# A nanobody against a bacterial DUF6922 domain-containing protein

Target sequence: MIAKQDCLRDMFWDVDSALLDKNKDQQFIIERVLKYGRPETIHWLKANYSDKEIIAVVKSSKVIDRKTANYWAIHYHIPTEEVLCLNRPFLQKCFY

Starting nanobody (VHH), numbered sequentially: EVQLVESGGGLVQAGGSLRLSCVASGIDISDDILAWYRQPPGNERDWVATIRDDRTIYADSVKGRFTVSRDNAKNTLYLQMNSLEPEDTATYYCWDFFNEIWGQGTLVTVSS

Computed backbone of the complex, before any changes:
């Protein structure tokens, strides 16, 4: 349960964070932290998910915007051709 | 060079108001994730609020009293602080996520 972390609760304004499951809701949780990241929430993310799990979300997410995807691709050294929202001509598939 | 510069801090009585500014230079804040933090004397830095696009998220301790806004033409982030309490005494910092920079801080002192 992630509801015990006050910094994370504020990031989930649109759902009951007490009902979020770290494993079942992994993609949603990772996407939200990547998109609204703060030093403390990013620290939590890296403590609770492997780099492999985070990188998989960066590559495959349709809901992170292009600027966010680019930041994290640089951070994790992910080739742009492997990131859905950075591929050309993908623009209709990703939120901005 | 990329910089964030906070201003507007000062001494104010409880119940009062103050508006802080964070002017960015060397970067464009329009599509960024921006935040206000504060560090009370002798304590760790605490998150206050985050703005991205048109969504603003606030810490419970400041909801309803503090408002964040942004003027993209002036490349400036604002924090309007109303109904100030002595517990709001802190050095206030702005943070820019994509450029990974902090401002130097501006001191707010709220007297009882």
């Amino acid at each position: 349960m992630i509801a015990k972390q006050d910094c994370l609760r504020d990031m989930f304004w649109d759902v009951d964070s007490a009902l979020l499951d770290k494993n079942k809701d992994q993609q949603f949780i990772i996407e939200r932290v990547l998109k609204y990241g703060r030093p403390e929430t990013i620290h939590w993310l890296k403590a609770n998910y492997s780099d492999k799990e985070i990188i998989a979300v960066v590559k495959s997410s349709k809901v992170i915007d292009r600027k966010t995807a680019n930041y994290w691709a640089i951070h994790y050294h992910i080739p742009t051709e492997e990131v859905l929202c950075l591929n050309r001509p993908f623009l209709q598939k990703c939120f901005y | 060079e990329v910089q964030l510069v906070e201003s507007g801090g000062g001494l104010v009585q409880a119940g009062g108001s103050l508006r802080l500014s964070c002017v960015a230079s060397g970067i464009d804040i329009s599509d960024d994730i921006l935040a206000w933090y504060r560090q009370p004397p002798g304590n760790e830095r605490d998150w206050v609020a985050t703005i991205r696009d048109d969504r603003t998220i606030y810490a419970d301790s400041v909801k309803g009293r503090f408002t964040v806004s942004r003027d993209n033409a002036k490349n400036t982030l604002y924090l309007q602080m109303n109904s100030l309490e002595p517990e709001d005494t802190a050095t206030y910092y702005c943070w820019d996520f994509f450029n990974e920079i902090w401002g130097q801080g501006t001191l707010v002192t709220v007297s009882s």

All structures and binding changes here are computed, and none is confirmed by measurement.

## CDR3 and CDR2 near target W72 and W13

The first mutant is F97Y in the binder's CDR3, where phenylalanine packs against target G37, I42, Y71 and W72. The substitution seems not to matter for predicted binding, so the starting design remains the baseline. Tyrosine hydrogen-bonds to target W72 and the L34 backbone but gives up Y71, and these changes may cancel out.

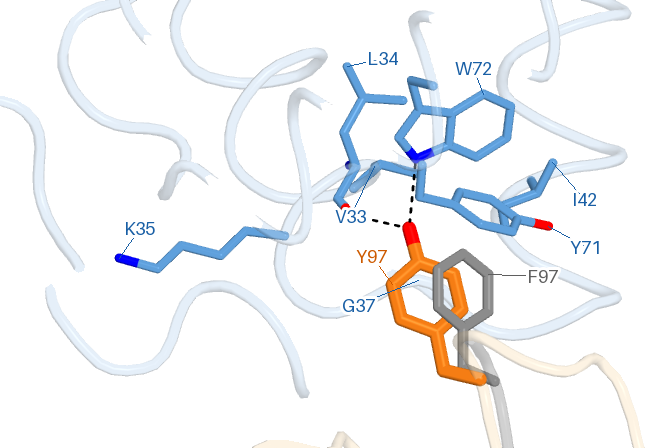
F97Y near target L34, G37, I42, Y71 and W72, with the old side chain gray, the new one orange and target residues blue. Dashes in these pictures mark polar contacts in a single prediction; the text counts only contacts that most of the models share.

R55H changes a CDR2 arginine that lies against target W13 and Y36. Predicted affinity is about level, and R55 stays. Histidine touches both rings too, which suggests that packing counts for more here than a full positive charge.

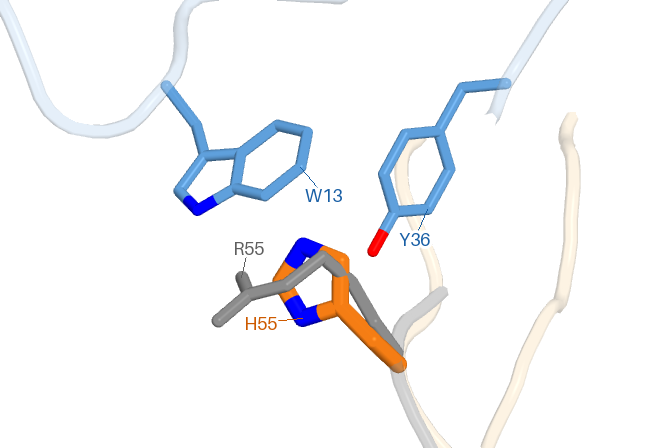
R55H beside target W13 and Y36.

## CDR1 along target Y36 and K67

I33L alters a CDR1 isoleucine that only grazes target K35 and Y36. Introducing it increases predicted affinity, and this mutant becomes the baseline. Leucine settles against target Y36, while binder Y37 gains contact with target R38. Moving the branch one carbon farther from the backbone probably gives a better fit at the same size.

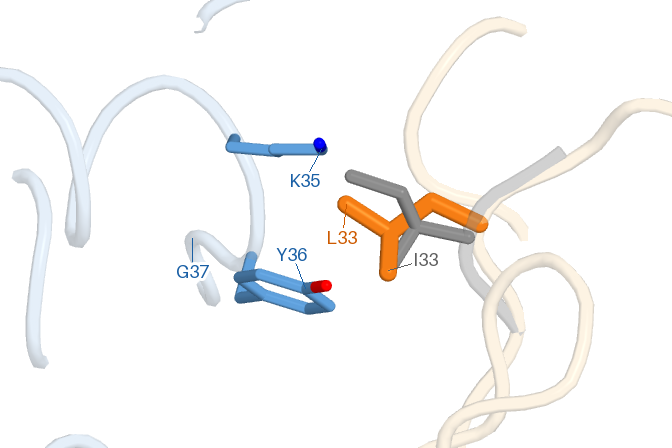
I33L beside target K35, Y36 and G37.

D31Y replaces a CDR1 aspartate whose backbone hydrogen-bonds to target K67. It is predicted to be unfavorable and is dropped. Tyrosine loses that bond and hardly reaches K67. A bulky, uncharged ring may suit the lysine's surroundings less well than an acid does.

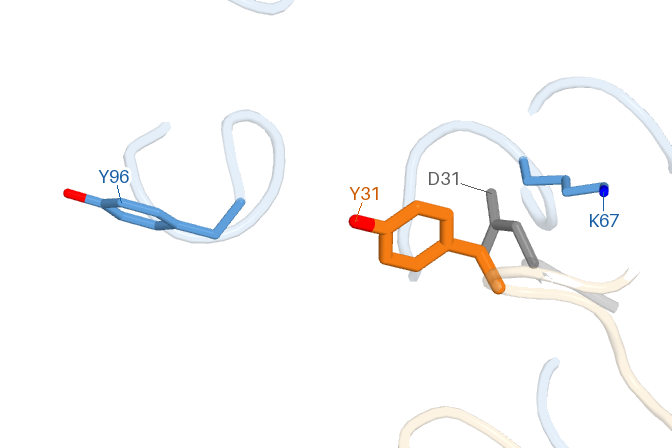
D31Y with target K67 and Y96.

## CDR3 and CDR2 around target R38 and Y71

F97W enlarges the binder ring that sits against target I42, Y71 and W72 in the baseline. Predicted binding goes down sharply, and F97 stays. Tryptophan keeps those partners and adds target G37 and R38, so lost contacts do not explain the result. The double ring may be too large to fit comfortably.

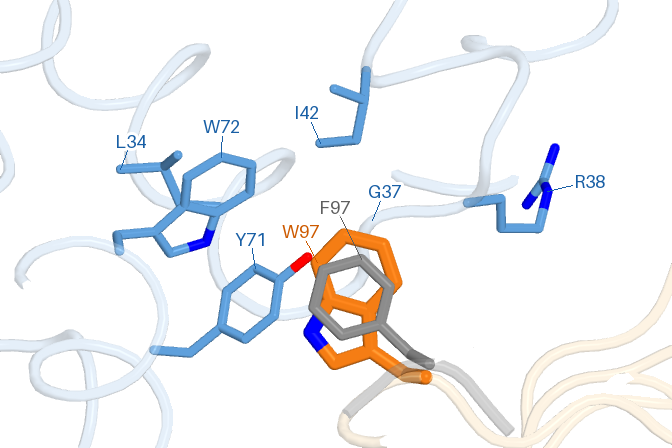
F97W among target L34, G37, R38, I42, Y71 and W72.

Y58T shortens a CDR2 tyrosine that just brushes target D10. Taken on its own, it strongly disfavors modelled binding and is discarded. Threonine makes no lasting target contact, and the binder shifts position. So faint an original contact hardly accounts for this, and the tyrosine may instead support the binder's own structure.

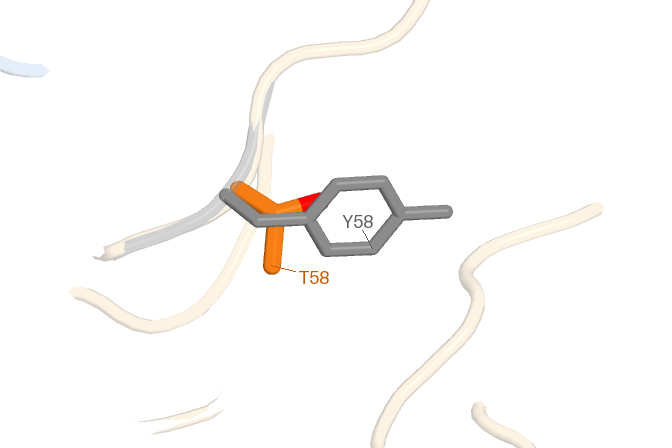
Y58T, with the old binder laid onto the new pose and no target residue close enough to draw.

F98N removes a CDR3 ring that rests on target K67, T68 and Y71. It seems to hurt predicted binding badly, so F98 is retained. The mutant cannot be placed on the target with confidence. A small polar amide is probably unable to cover the helix surface that phenylalanine buries.

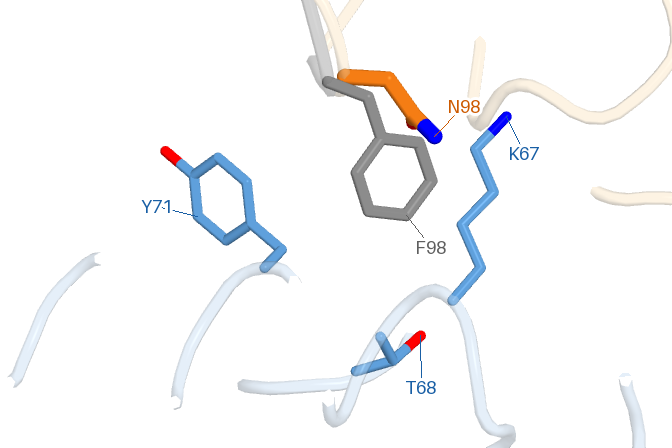
F98N laid onto the earlier design's pose, beside target K67, T68 and Y71.

W95P substitutes the tryptophan at the base of CDR3, which packs against target R38 and P39. Predicted affinity is far lower, and the baseline is unchanged. Again no reliable binding arrangement emerges. Proline removes both a broad aromatic face and a backbone NH, so lost packing and a distorted loop are both plausible causes.

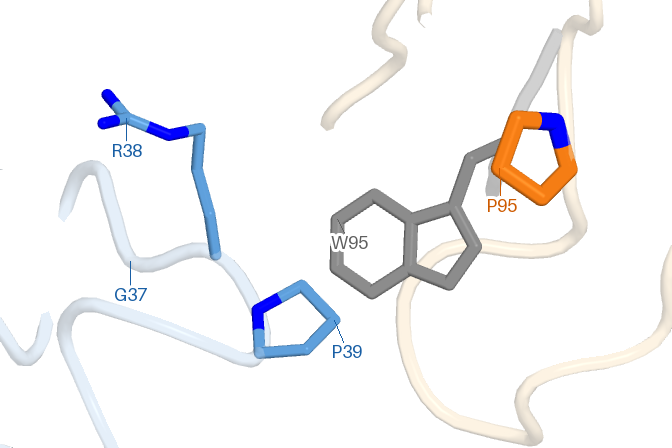
W95P laid onto the earlier design's pose, beside target G37, R38 and P39.

## The target loop from Y36 to R38

L33Y puts an aromatic ring in place of the binder leucine that touches target Y36. Introducing it decreases predicted affinity, and leucine stays. Tyrosine packs against target Y36 and G37 and hydrogen-bonds to the backbone of both. However, binder Y37 and W95 lose target R38, and binder R55 loses target Y36. The larger residue appears to make its contacts at its neighbors' expense.

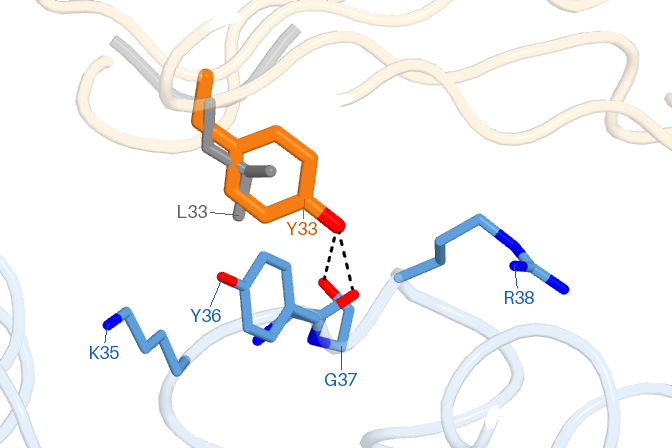
L33Y against target K35, Y36, G37 and R38.

T50D adds a negative charge in CDR2, where threonine sits at the edge of contact with target R38. It is predicted to be highly unfavorable and is not kept. Although an acid could pair with that arginine, the model yields no dependable complex. One possible cause is the cost of burying a carboxylate without a well-aligned partner.

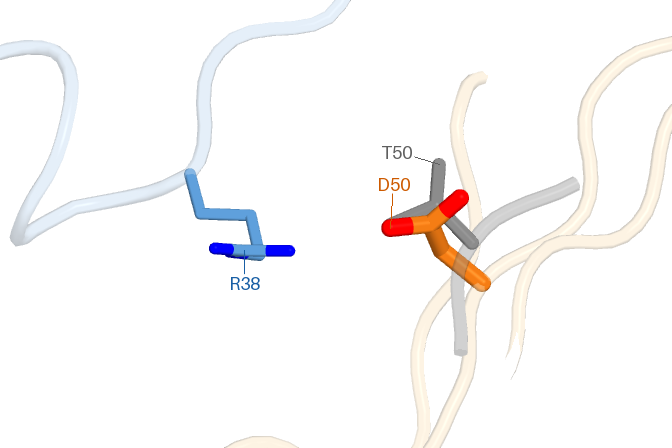
T50D near target R38.

F97Y is now made on the baseline carrying I33L, where the phenylalanine touches target I42, Y71 and W72. Predicted binding goes up, and the double mutant becomes the baseline. Tyrosine again hydrogen-bonds to target W72 and the L34 backbone. It packs against L34, G37 and W72, and binder W95 also picks up target G37.

The two F97Y mutants differ only at binder position 33, so leucine may seat the binder in a way that lets the hydroxyl pay off. A neutral substitution can be worth revisiting after another part of the interface changes.

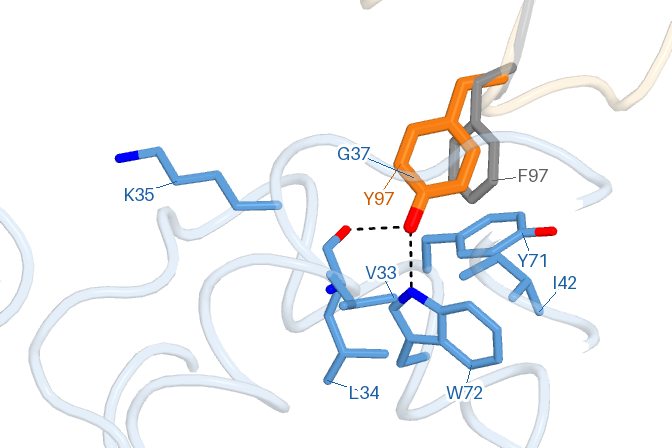
F97Y on the I33L background, near target L34, G37, I42, Y71 and W72.

## Around target W13, K67 and W72

R55P replaces the CDR2 arginine that spans target W13 and Y36. Taken on its own, it disfavors modelled binding, and arginine stays. Proline touches W13 alone. Since histidine reaches both rings and is tolerated, the missing Y36 contact is a likely cause, though proline may also constrain the loop.

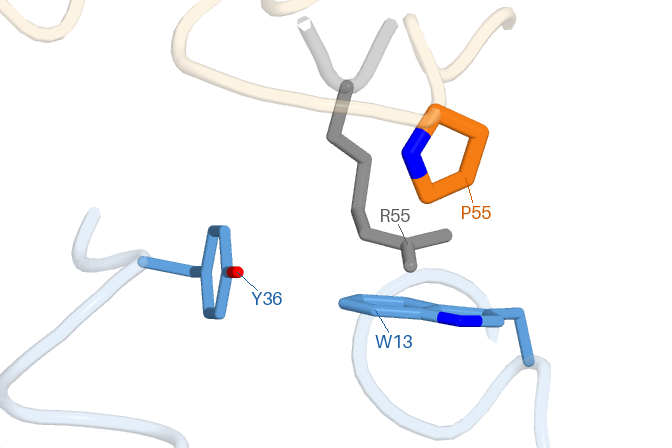
R55P beside target W13 and Y36.

F98Q places a polar side chain where the binder's phenylalanine covers target K67, T68 and Y71. It seems to hurt predicted binding severely and is set aside. The binder adopts a different pose, with glutamine only skimming target D25. Both amides tried here cost the original arrangement, which points to the ring as an anchor.

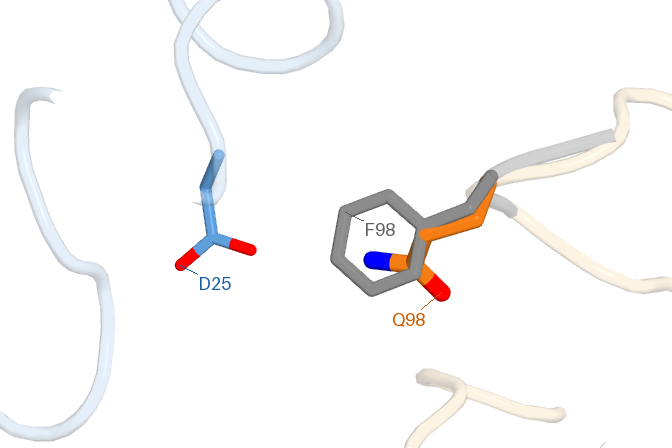
F98Q near target D25, with the old binder laid onto the new pose.

D31E lengthens the CDR1 acid that packs against target K67 and hydrogen-bonds to it through the backbone. Predicted affinity is essentially flat, so D31 remains. Glutamate, like tyrosine, keeps little contact with K67, yet it carries no clear penalty. Retaining the negative charge or avoiding a ring may therefore matter more than the hydrogen bond.

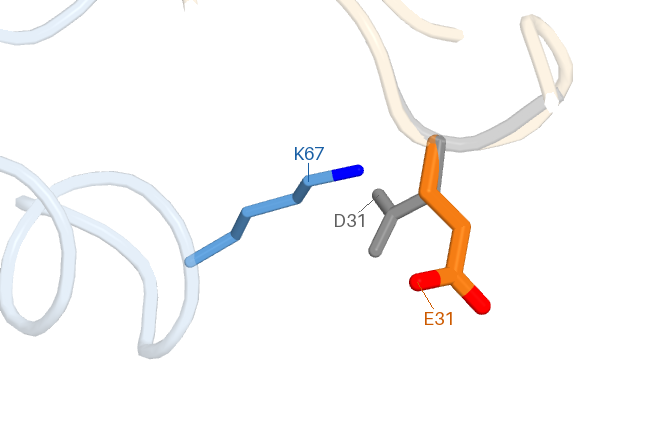
D31E beside target K67.

I57A trims a CDR2 isoleucine that contacts target D10, W13 and Y36. Introducing it lowers predicted affinity, and I57 is kept. Alanine reaches only D10. Binder R55 gains a hydrogen bond to the target D10 backbone but loses Y36, and binder W95 loses target G37. Binder D60 also moves away from the like-charged D10, but this apparently cannot offset the lost hydrophobic packing.

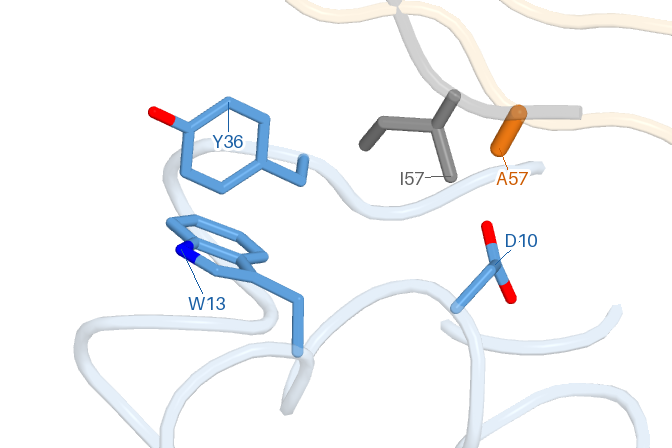
I57A beside target D10, W13 and Y36.

Y97R replaces the binder tyrosine that packs against target L34, G37 and W72 and hydrogen-bonds to W72 and the L34 backbone. It is predicted to be very unfavorable, and Y97 stays. Arginine touches target I42 and W72 and bonds to the G37 backbone, but both earlier hydrogen bonds disappear, as does the contact between binder W95 and target G37. A flexible, charged chain probably suits this largely nonpolar site poorly.

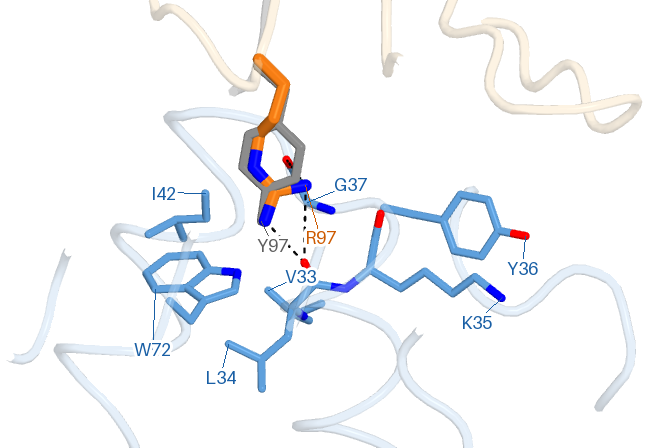
Y97R among target L34, G37, I42 and W72.

## The whole interface

The best design carries I33L and F97Y. It is predicted to bind far better than the starting nanobody, with moderate confidence in the modelled interface.

Final sequence: EVQLVESGGGLVQAGGSLRLSCVASGIDISDDLLAWYRQPPGNERDWVATIRDDRTIYADSVKGRFTVSRDNAKNTLYLQMNSLEPEDTATYYCWDYFNEIWGQGTLVTVSS

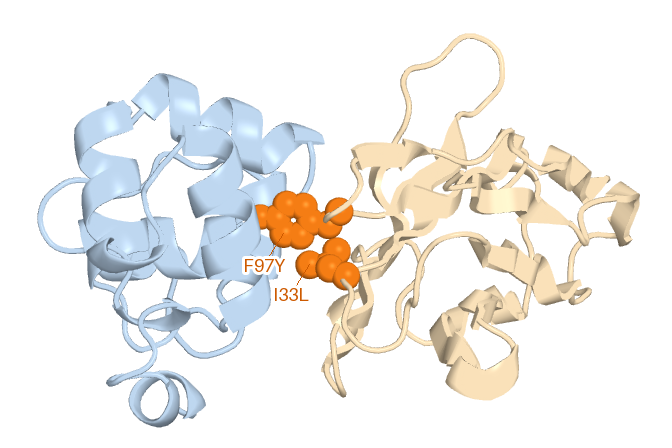
The final complex, with the target pale blue, the binder pale orange and the side chains that differ from the start as orange spheres.

## What the predictions favor

The predictions favor an aromatic CDR3, with W95 against target G37, R38 and P39, and F98 across target K67, T68 and Y71. Binder position 97 prefers a single ring. Alongside L33, the best one tried is tyrosine, which bonds to target W72 and the L34 backbone.

Around target W13 and Y36, the models favor leucine at binder position 33, a full-sized hydrophobic residue at 57, and arginine or histidine at 55. Either acid is acceptable at 31, and T50 and Y58 are best retained despite their slight contacts.

Several binder residues contribute modelled contacts but are untested. R52 forms a salt bridge with target D65 and hydrogen-bonds to T68 and the K35 backbone, while D60 pairs with target R9. Binder Y37 and E100 hydrogen-bond to target E40 and Y71, respectively, and binder W47 and W102 add framework packing.

The predictions argue against extra bulk at binder positions 31, 33 and 97, proline at 55 or 95, and amides at 98. They also disfavor aspartate at 50, arginine at 97, and shortening 57 or 58. New contacts appear useful only when the surrounding packing survives.